Minibinder design against a Bacillus cereus group minor capsid protein

The target was a minor capsid protein from the Bacillus cereus group.

Target sequence: MQITVITQDTVINRIKEILIEGLLAGIEPAHLVETVQGAAESALGVAHATTIVRTEMSKMYNTGRLVRYTSPENKGFVVALQYDAIIDTRTTHICEHLDGRIIAIDRMDLIMEYSPPNHFQCRSVWLPVTKFETWEDDWSTSVEPQQGFANSTPDIEELRGLAGS

Starting minibinder: MKMTKEEFEKKAHKFLKKAFKIWRRIKKYERKVKKDSPEYRKAIEIQEKIRDLIHIAYDYSPTSYPRYIKSQ

The two are predicted to dock like this:
């Protein structure tokens, strides 16, 4: 029983590492999902694997986009981020609240706090706003991420160092 | 292809602008149709594909510029 729990945590951490490395290498997110879903199902069972893989894919997908949008080499091109949610029966109050809102890219503490996922099976993404757009920061913190999700995004400066090396 | 960074940024923005124009039209339609209707679900499906288009358009941005040049 305890050996099984330790093995599951090891598998989950390995899945996270594969997703991070693949996204930093520029591999298409959909291709990564297919690859790790099959392995996760073998290790964890279908229902548990589906929840973990989808939640972790949302996290890694948006982390990879943040790394790209905030590249020091391209400072000043992407100047804000727009939160884009999928609104369906799985969507919670936090993502409905954030959908369509724009946050200035220099507000990184808030961006990291609210980066998707903000609930299980969150399908929200960051979209870029360039310096050539007219835009307004209308970010709101009146609704918080679901418990356990705030600031769950990996340190993008750390990941950028690994990708840039 | 020999381009200044600002020329590249303007081209990347033009691609993004086109993709976002389509995205905005789909989001507007999505908000007008009945939630969870077949039309709403179709709009969501299309929105997911337009996100891919936006990311492709961004990948011609300055963030990708040096890597894209080297890979050719």
């Amino acid at each position: 029983m305890q050996i099984t729990v330790i093995t599951q945590d090891t598998v989950i951490n390995r899945i996270k590492e594969i997703l991070i490395e693949g996204l930093l290498a520029g591999i298409e997110p959909a291709h990564l999902v297919e690859t790790v879903q099959g392995a996760a199902e073998s290790a964890l069972g279908v229902a548990h694997a589906t929840t973990i893989v989808r939640t972790e894919m949302s996290k890694m997908y948006n982390t990879g986009r943040l790394v790209r949008y905030t590249s020091p080499e391209n400072k000043g091109f992407v100047v804000a981020l727009q939160y884009d949610a999928i609104i369906d029966t799985r969507t919670t109050h936090i993502c409905e609240h954030l959908d369509g809102r724009i946050i200035a890219i220099d507000r990184m503490d808030l961006i990291m706090e609210y980066s998707p996922p903000n609930h299980f099976q969150c399908r929200s993404v960051w979209l870029p706003v360039t310096k050539f757009e007219t835009w307004e920061d209308d970010w709101s913190t009146s609704v918080e991420p679901q418990q356990g999700f705030a600031n769950s995004t990996p340190d993008i400066e750390e990941l950028r160092g690994l990708a840039g090396s | 292809m020999k381009m200044t960074k600002e020329e590249f940024e303007k081209k990347a923005h033009k691609f993004l602008k086109k993709a976002f124009k389509i995205w905005r039209r789909i989001k507007k339609y999505e908000r007008k149709v009945k939630k969870d209707s077949p039309e709403y679900r179709k709009a969501i499906e299309i929105q997911e594909k337009i996100r891919d288009l936006i990311h492709i358009a961004y990948d011609y941005s300055p963030t990708s510029y040096p890597r894209y040049i080297k890979s050719q």

All structures and effects on binding described here were computed predictions, and none was measured.

The first step was R51→H, in the binder's second helix. R51 formed a salt bridge with target D84, hydrogen-bonded to the backbone of D84 and R123, and lay against I86 and V125. Placed in the starting design, the mutation shifted predicted binding very unfavorably and was dropped. The variant could not be positioned reliably on the target. Histidine is shorter than arginine and mostly uncharged, so it probably could not maintain that polar network.

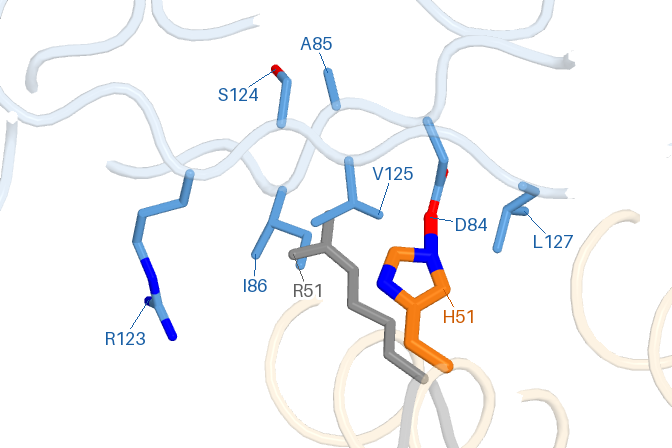
Binder R51→H near target D84, I86, R123 and V125, with the old side chain gray, the new one orange and target residues blue. These views use one predicted model apiece and draw its polar contacts as dashes; only those that persist from model to model count as bonds in the text.

R51→N replaced the same arginine, with its links to target D84 and R123. Applied to this binder, it yielded a far looser predicted binder and was discarded. The model found no dependable binding arrangement. Asparagine can donate hydrogen bonds, but likely lacked the reach and charge needed here.

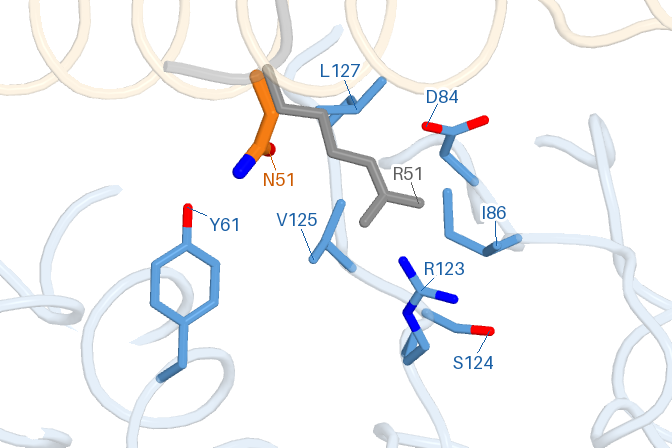
Binder R51→N, overlaid on the earlier pose, near target D84, I86, R123 and V125.

K27→Y changed a first-helix lysine that paired with target D84 and D99 and hydrogen-bonded to the A85 backbone. Predicted affinity afterwards stood far below that of the working design, still the starting sequence. The variant's placement was uncertain, and K27 stayed. A bulky, neutral ring was presumably a poor substitute for a flexible cation beside these aspartates.

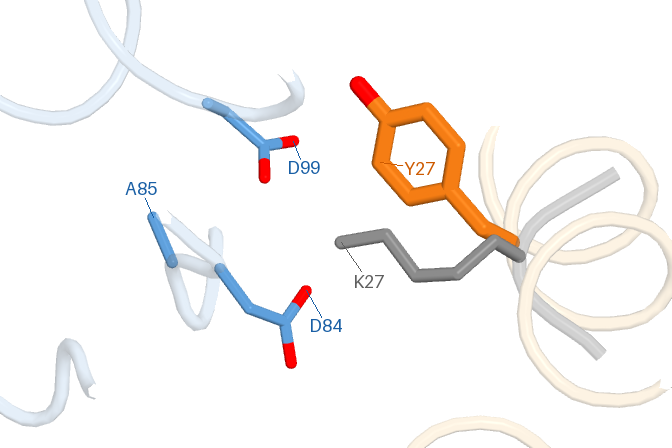
Binder K27→Y, overlaid on the earlier pose, near target D84, A85 and D99.

S61→P fell in the loop after the binder's second helix, where the serine rested against target F77. In the working design, it shifted computed binding favorably and was carried forward. The proline had no consistent contact, but the pose moved. Binder Y65 met target V67, while binder K10 lost target F132 and binder H13 lost T130 and E133. Proline restricts the backbone, so the benefit may have come from the loop's shape.

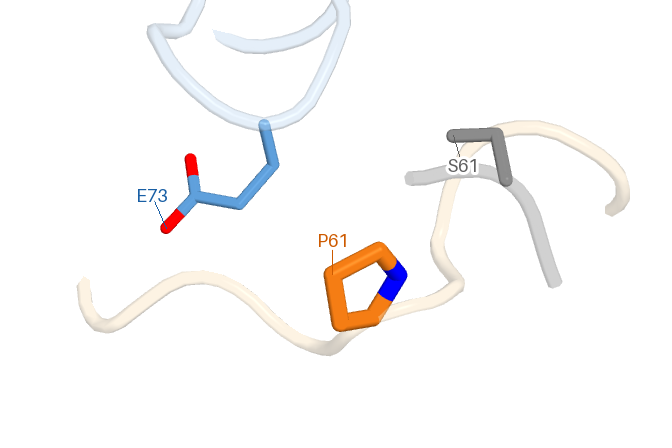
Binder S61→P near target E73, with the old binder overlaid on the new pose.

Y68→R altered a tyrosine in the binder's tail that lay against target L23 and Y61. It yielded a looser binder in the prediction and was not kept. The arginine retained Y61 but lost L23, and in a shifted pose binder H55 picked up target Y61 and the W126 backbone. A charged group may have suited this largely hydrophobic patch poorly.

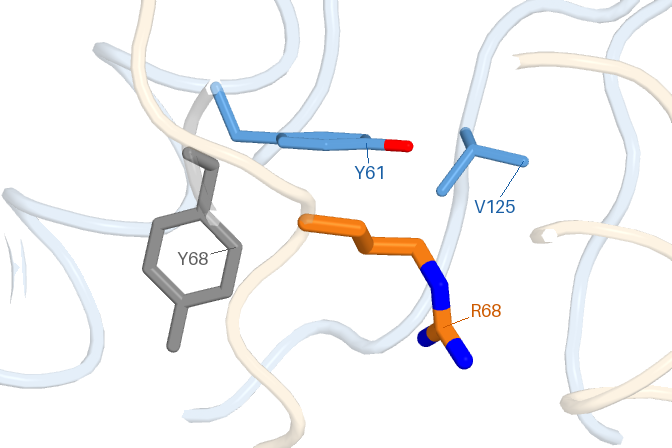
Binder Y68→R near target Y61 and V125, with the old binder overlaid on the new pose.

H55→F changed a second-helix histidine that leaned on target R65 and R68. Modelled affinity stood about level with that of the working design, which kept H55. Phenylalanine preserved those contacts and added target Y69. Either flat ring could apparently lie against the arginines, and the extra contact brought no clear gain.

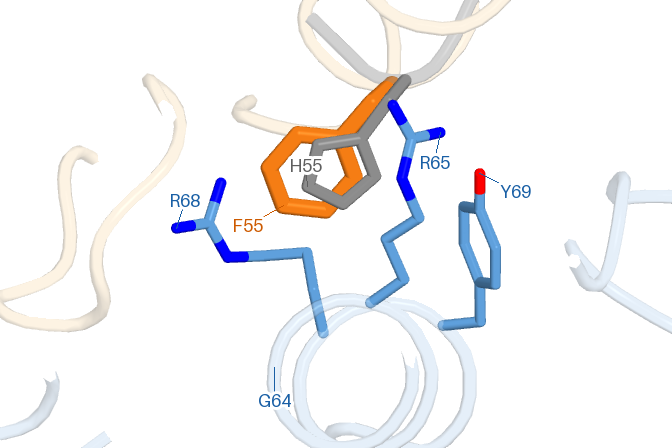
Binder H55→F near target G64, R65, R68 and Y69.

K17→L replaced a first-helix lysine with no lasting hold on the target. Placed in the working design, it shifted predicted binding unfavorably and was dropped. Leucine made no regular contact either, so the contacts did not explain the result. Losing a positive charge near target E133 was one possible cause.

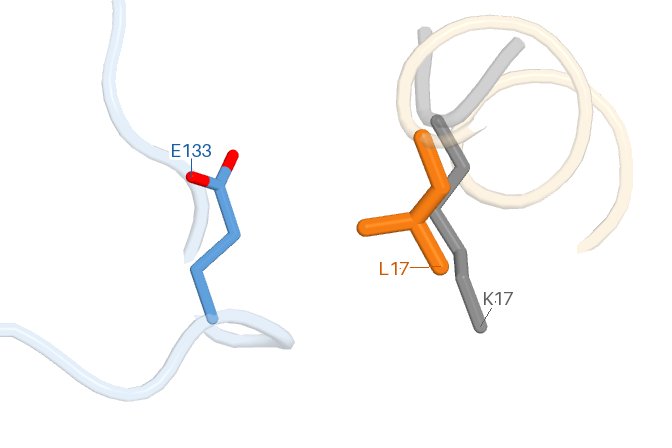
Binder K17→L near target E133.

R51→W returned to the binder arginine that engaged target D84, I86, R123 and V125. It yielded a much looser modelled binder and was set aside. No trustworthy complex emerged. Tryptophan is large but rigid and uncharged, which suggested that bulk could not replace arginine's polar interactions.

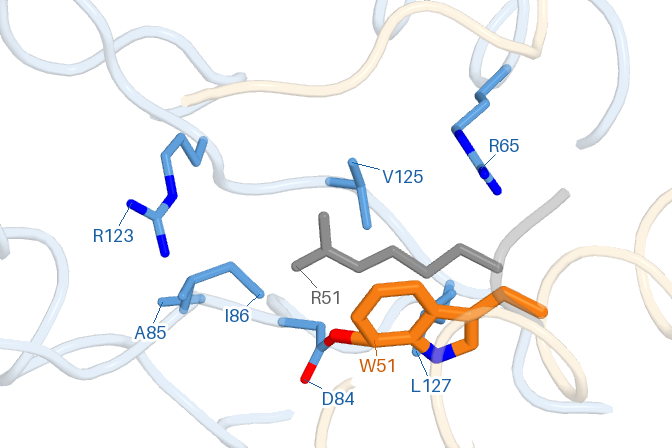
Binder R51→W near target D84, I86, R123, V125 and L127.

Q72→K changed the binder's last residue, which had no persistent target contact. Predicted affinity stood roughly level with that of the working design, and Q72 remained. The lysine also stayed clear of the target, although the pose moved and binder Y65 lost target V67. This terminus probably contributed little.

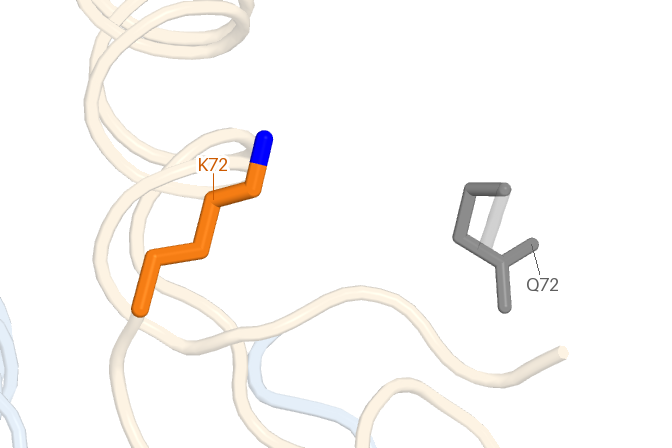
Binder Q72→K, with the old binder overlaid on the new pose and no target residue close enough to draw.

H13→N altered a first-helix histidine that by then touched only target F132. The mutation shifted predicted binding favorably and joined S61→P in the working design. Asparagine kept the same contact. The smaller side chain may have fitted more easily beside F132, but the contacts offered no clear explanation.

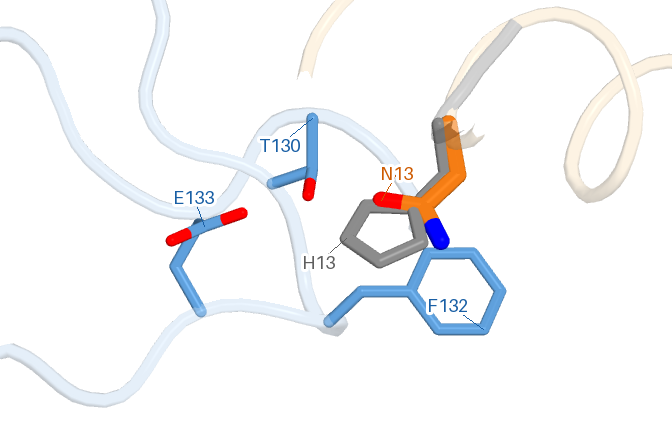
Binder H13→N near target T130, F132 and E133.

T63→D changed a binder loop threonine that no longer contacted the target consistently. It yielded a binder predicted to be about equivalent to the working design and was not adopted. The aspartate found no partner. Elsewhere, binder K5 gained a hydrogen bond to the target E73 backbone and binder R31 lost a salt bridge with target D99, changes that may have offset each other.

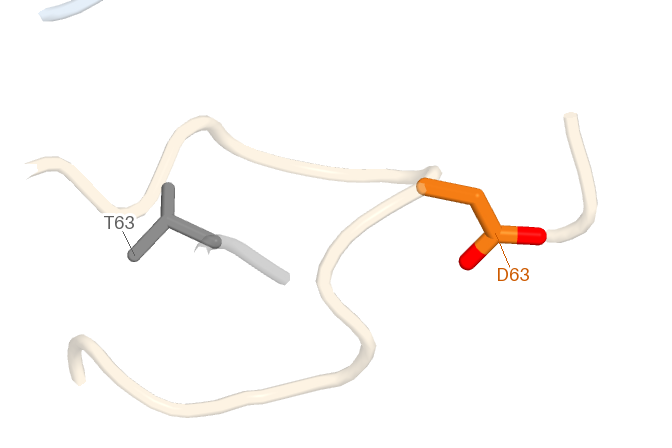
Binder T63→D, with the old binder overlaid on the new pose and no target residue close enough to draw.

K70→M replaced a lysine in the binder's tail that rested on target P29. Computed affinity stood about level with that of the working design, so K70 stayed. Methionine only grazed target Y61, while binder D52 gained a hydrogen bond to that tyrosine and the binder R51 backbone gained one to target R65. The P29 contact appeared dispensable.

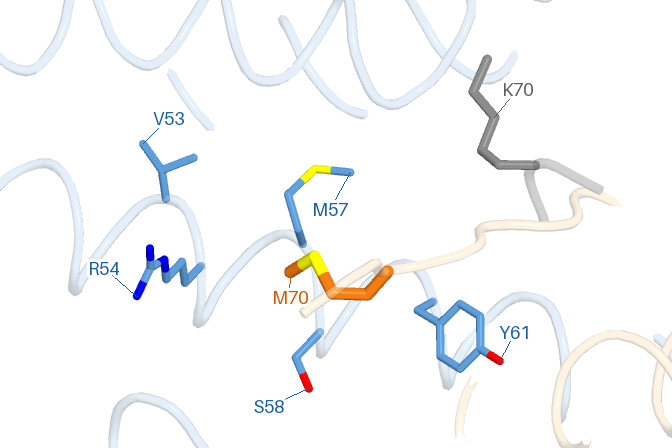
Binder K70→M near target R54, M57 and Y61, with the old binder overlaid on the new pose.

Y68→I revisited the tail tyrosine, which now only brushed target L23, M60 and G64. It left predicted binding about where it was and was not retained. Isoleucine made no sustained contact. Taken with the arginine result, this suggested that the ring was optional but a positive charge unwelcome, although the two were tested in different backgrounds.

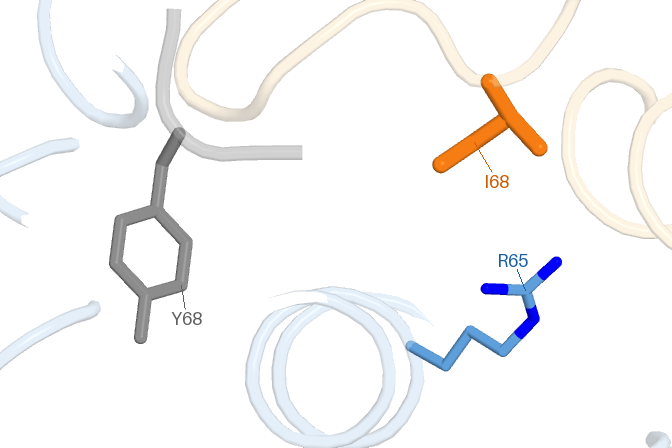
Binder Y68→I near target R65, with the old binder overlaid on the new pose.

R51→K substituted another cation for the binder arginine bonded to target D84 and R123. It yielded a far looser predicted binder and was dropped. The variant had no reliable placement. Charge alone seemed insufficient, probably because lysine's amine cannot match the spread of hydrogen bonds from arginine's flat guanidinium group.

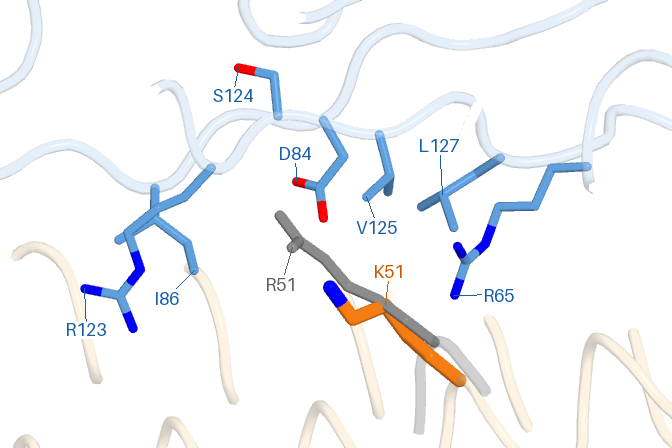
Binder R51→K, overlaid on the earlier pose, near target D84, I86, R123 and V125.

E9→D shortened a first-helix glutamate that lay against target F77 and formed a salt bridge with K131. Predicted affinity stood below that of the working design, and E9 was kept. Aspartate preserved both contacts, and binder N13 gained a hydrogen bond to target T130, so the contacts did not account for the decline. Aspartate's weaker preference for helices may have mattered.

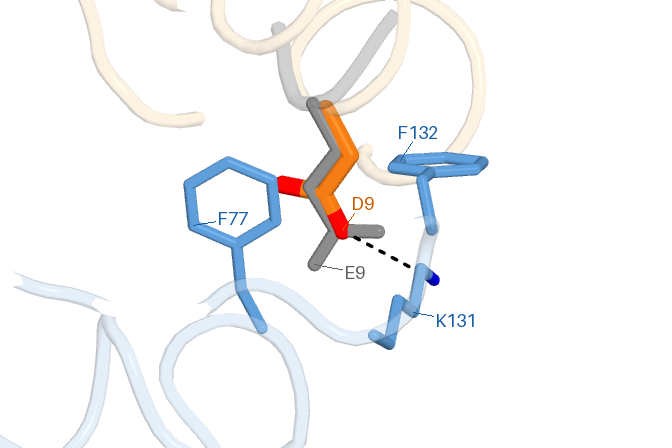
Binder E9→D near target F77, K131 and F132.

F20→L changed a first-helix phenylalanine that sat against target L127 and P128. In the working design, it shifted modelled binding very unfavorably and was discarded. The complex could not be modelled with confidence. Although still hydrophobic, leucine probably lacked the broad face needed to cover this patch or support the binder's own helices.

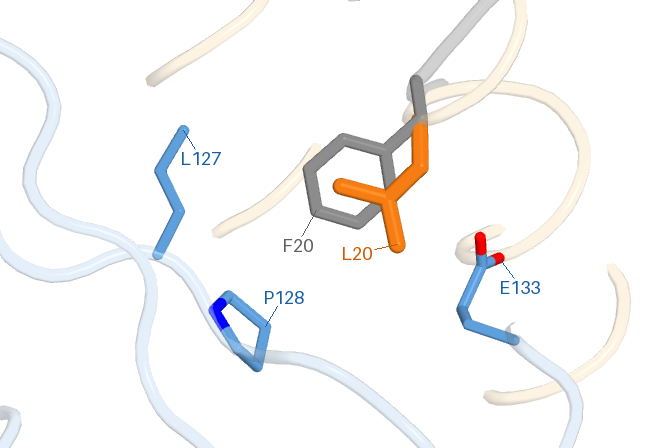
Binder F20→L, with target L127, P128 and E133 drawn.

Y58→A cut back a second-helix tyrosine that touched target Y69, F77, V78 and P128 and made a backbone hydrogen bond to R68. It yielded a tighter predicted binder and was carried forward. Alanine kept only P128, but the first helix gained contacts: binder K5 hydrogen-bonded to the target E73 backbone, binder E9 met target F132, and binder K17 formed a salt bridge with target E133. Removing the ring may have let that helix settle closer.

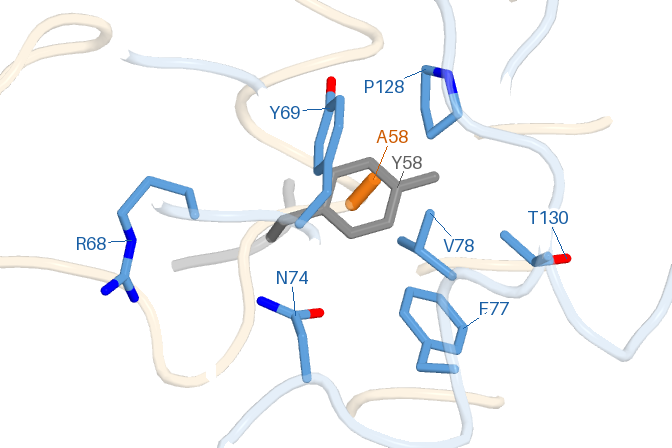
Binder Y58→A near target R68, Y69, F77, V78 and P128.

R51→Q replaced the binder arginine, which now touched target R65 and L127 as well as D84, I86, R123 and V125. Predicted affinity stood below that of the working design, and R51 remained. Glutamine hydrogen-bonded to D84 and touched L127 but lost the rest, while binder D36 came close to the similarly charged target D88. The drop was smaller than for the other replacements, though the background had changed. Like them, glutamine probably could not supply arginine's combination of reach, charge and hydrogen bonding.

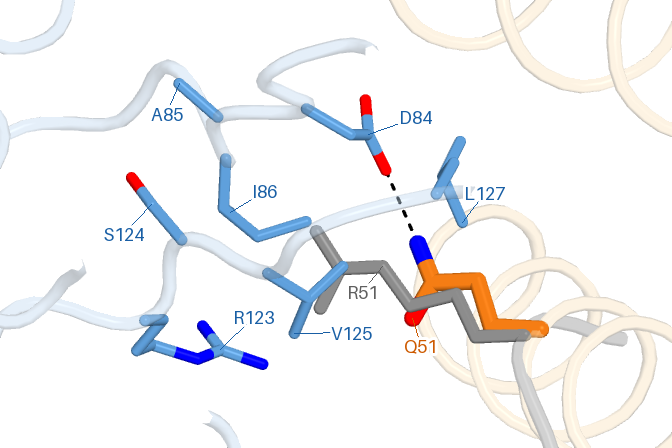
Binder R51→Q near target D84, I86, R123, V125 and L127.

Q47→H altered a second-helix glutamine that by then only skimmed target I86. It shifted computed binding favorably and was kept. Histidine hydrogen-bonded to target D84, as the glutamine had in the starting design, and its more rigid ring may have held that bond better. Binder K5 also gained target N74 and binder K27 paired with target D99, while binder R31 lost D99 and the binder Y60 backbone lost its bond to N74.

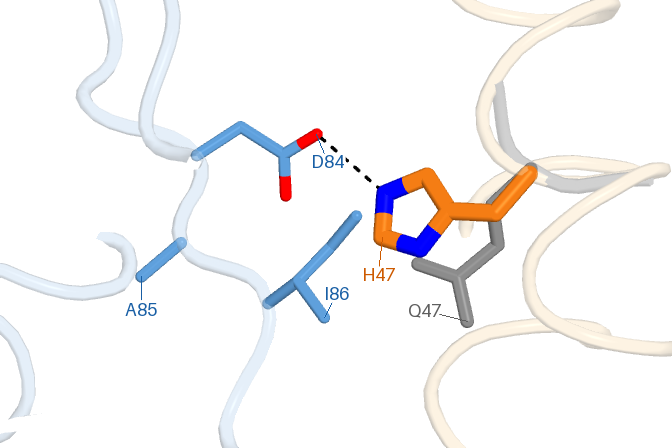
Binder Q47→H near target D84, A85 and I86.

The best design overall carried S61→P, H13→N, Y58→A and Q47→H. It was predicted to bind far better than the starting design, with a confidently modelled interface.

Final sequence: MKMTKEEFEKKANKFLKKAFKIWRRIKKYERKVKKDSPEYRKAIEIHEKIRDLIHIAADYPPTSYPRYIKSQ

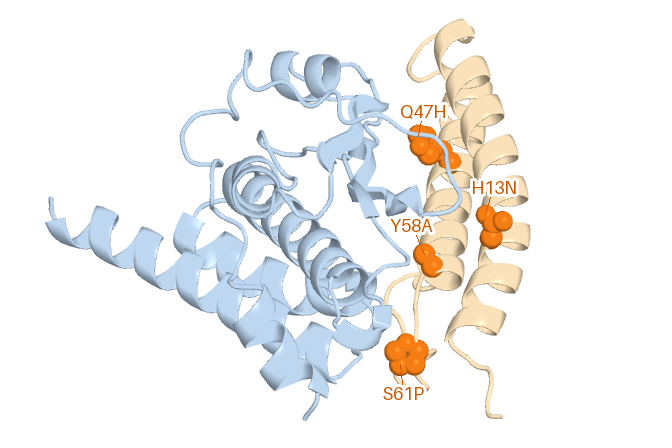
The final complex, with the target pale blue, the binder pale orange and side chains that differ from the start shown as orange spheres.

The predictions favored a binder built around target D84. Binder position 51 needed arginine, which paired with that aspartate and reached the neighboring backbone, and every replacement tried was worse. Lysine at 27 served target D84 and D99, with histidine at 47 and the unvaried W23 also donating hydrogen bonds to D84. Beside this polar cluster, target L127 and P128 favored phenylalanine at binder 20 and a small alanine at 58. Along the target surface formed by F77 and K131 to E133, the preferred binder residues were glutamate at 9, asparagine at 13 and lysine at 17. Proline was favored at binder 61, possibly for loop shape.

The predictions argued against removing the positive charges at binder 17, 27 and 51, shortening E9 or F20, or placing arginine at 68. The mutations tried at binder 55, 63, 70 and 72 made little difference. More contact was not always favored, since the added contact at 55 brought no clear gain and giving up the tyrosine at 58 improved predicted binding.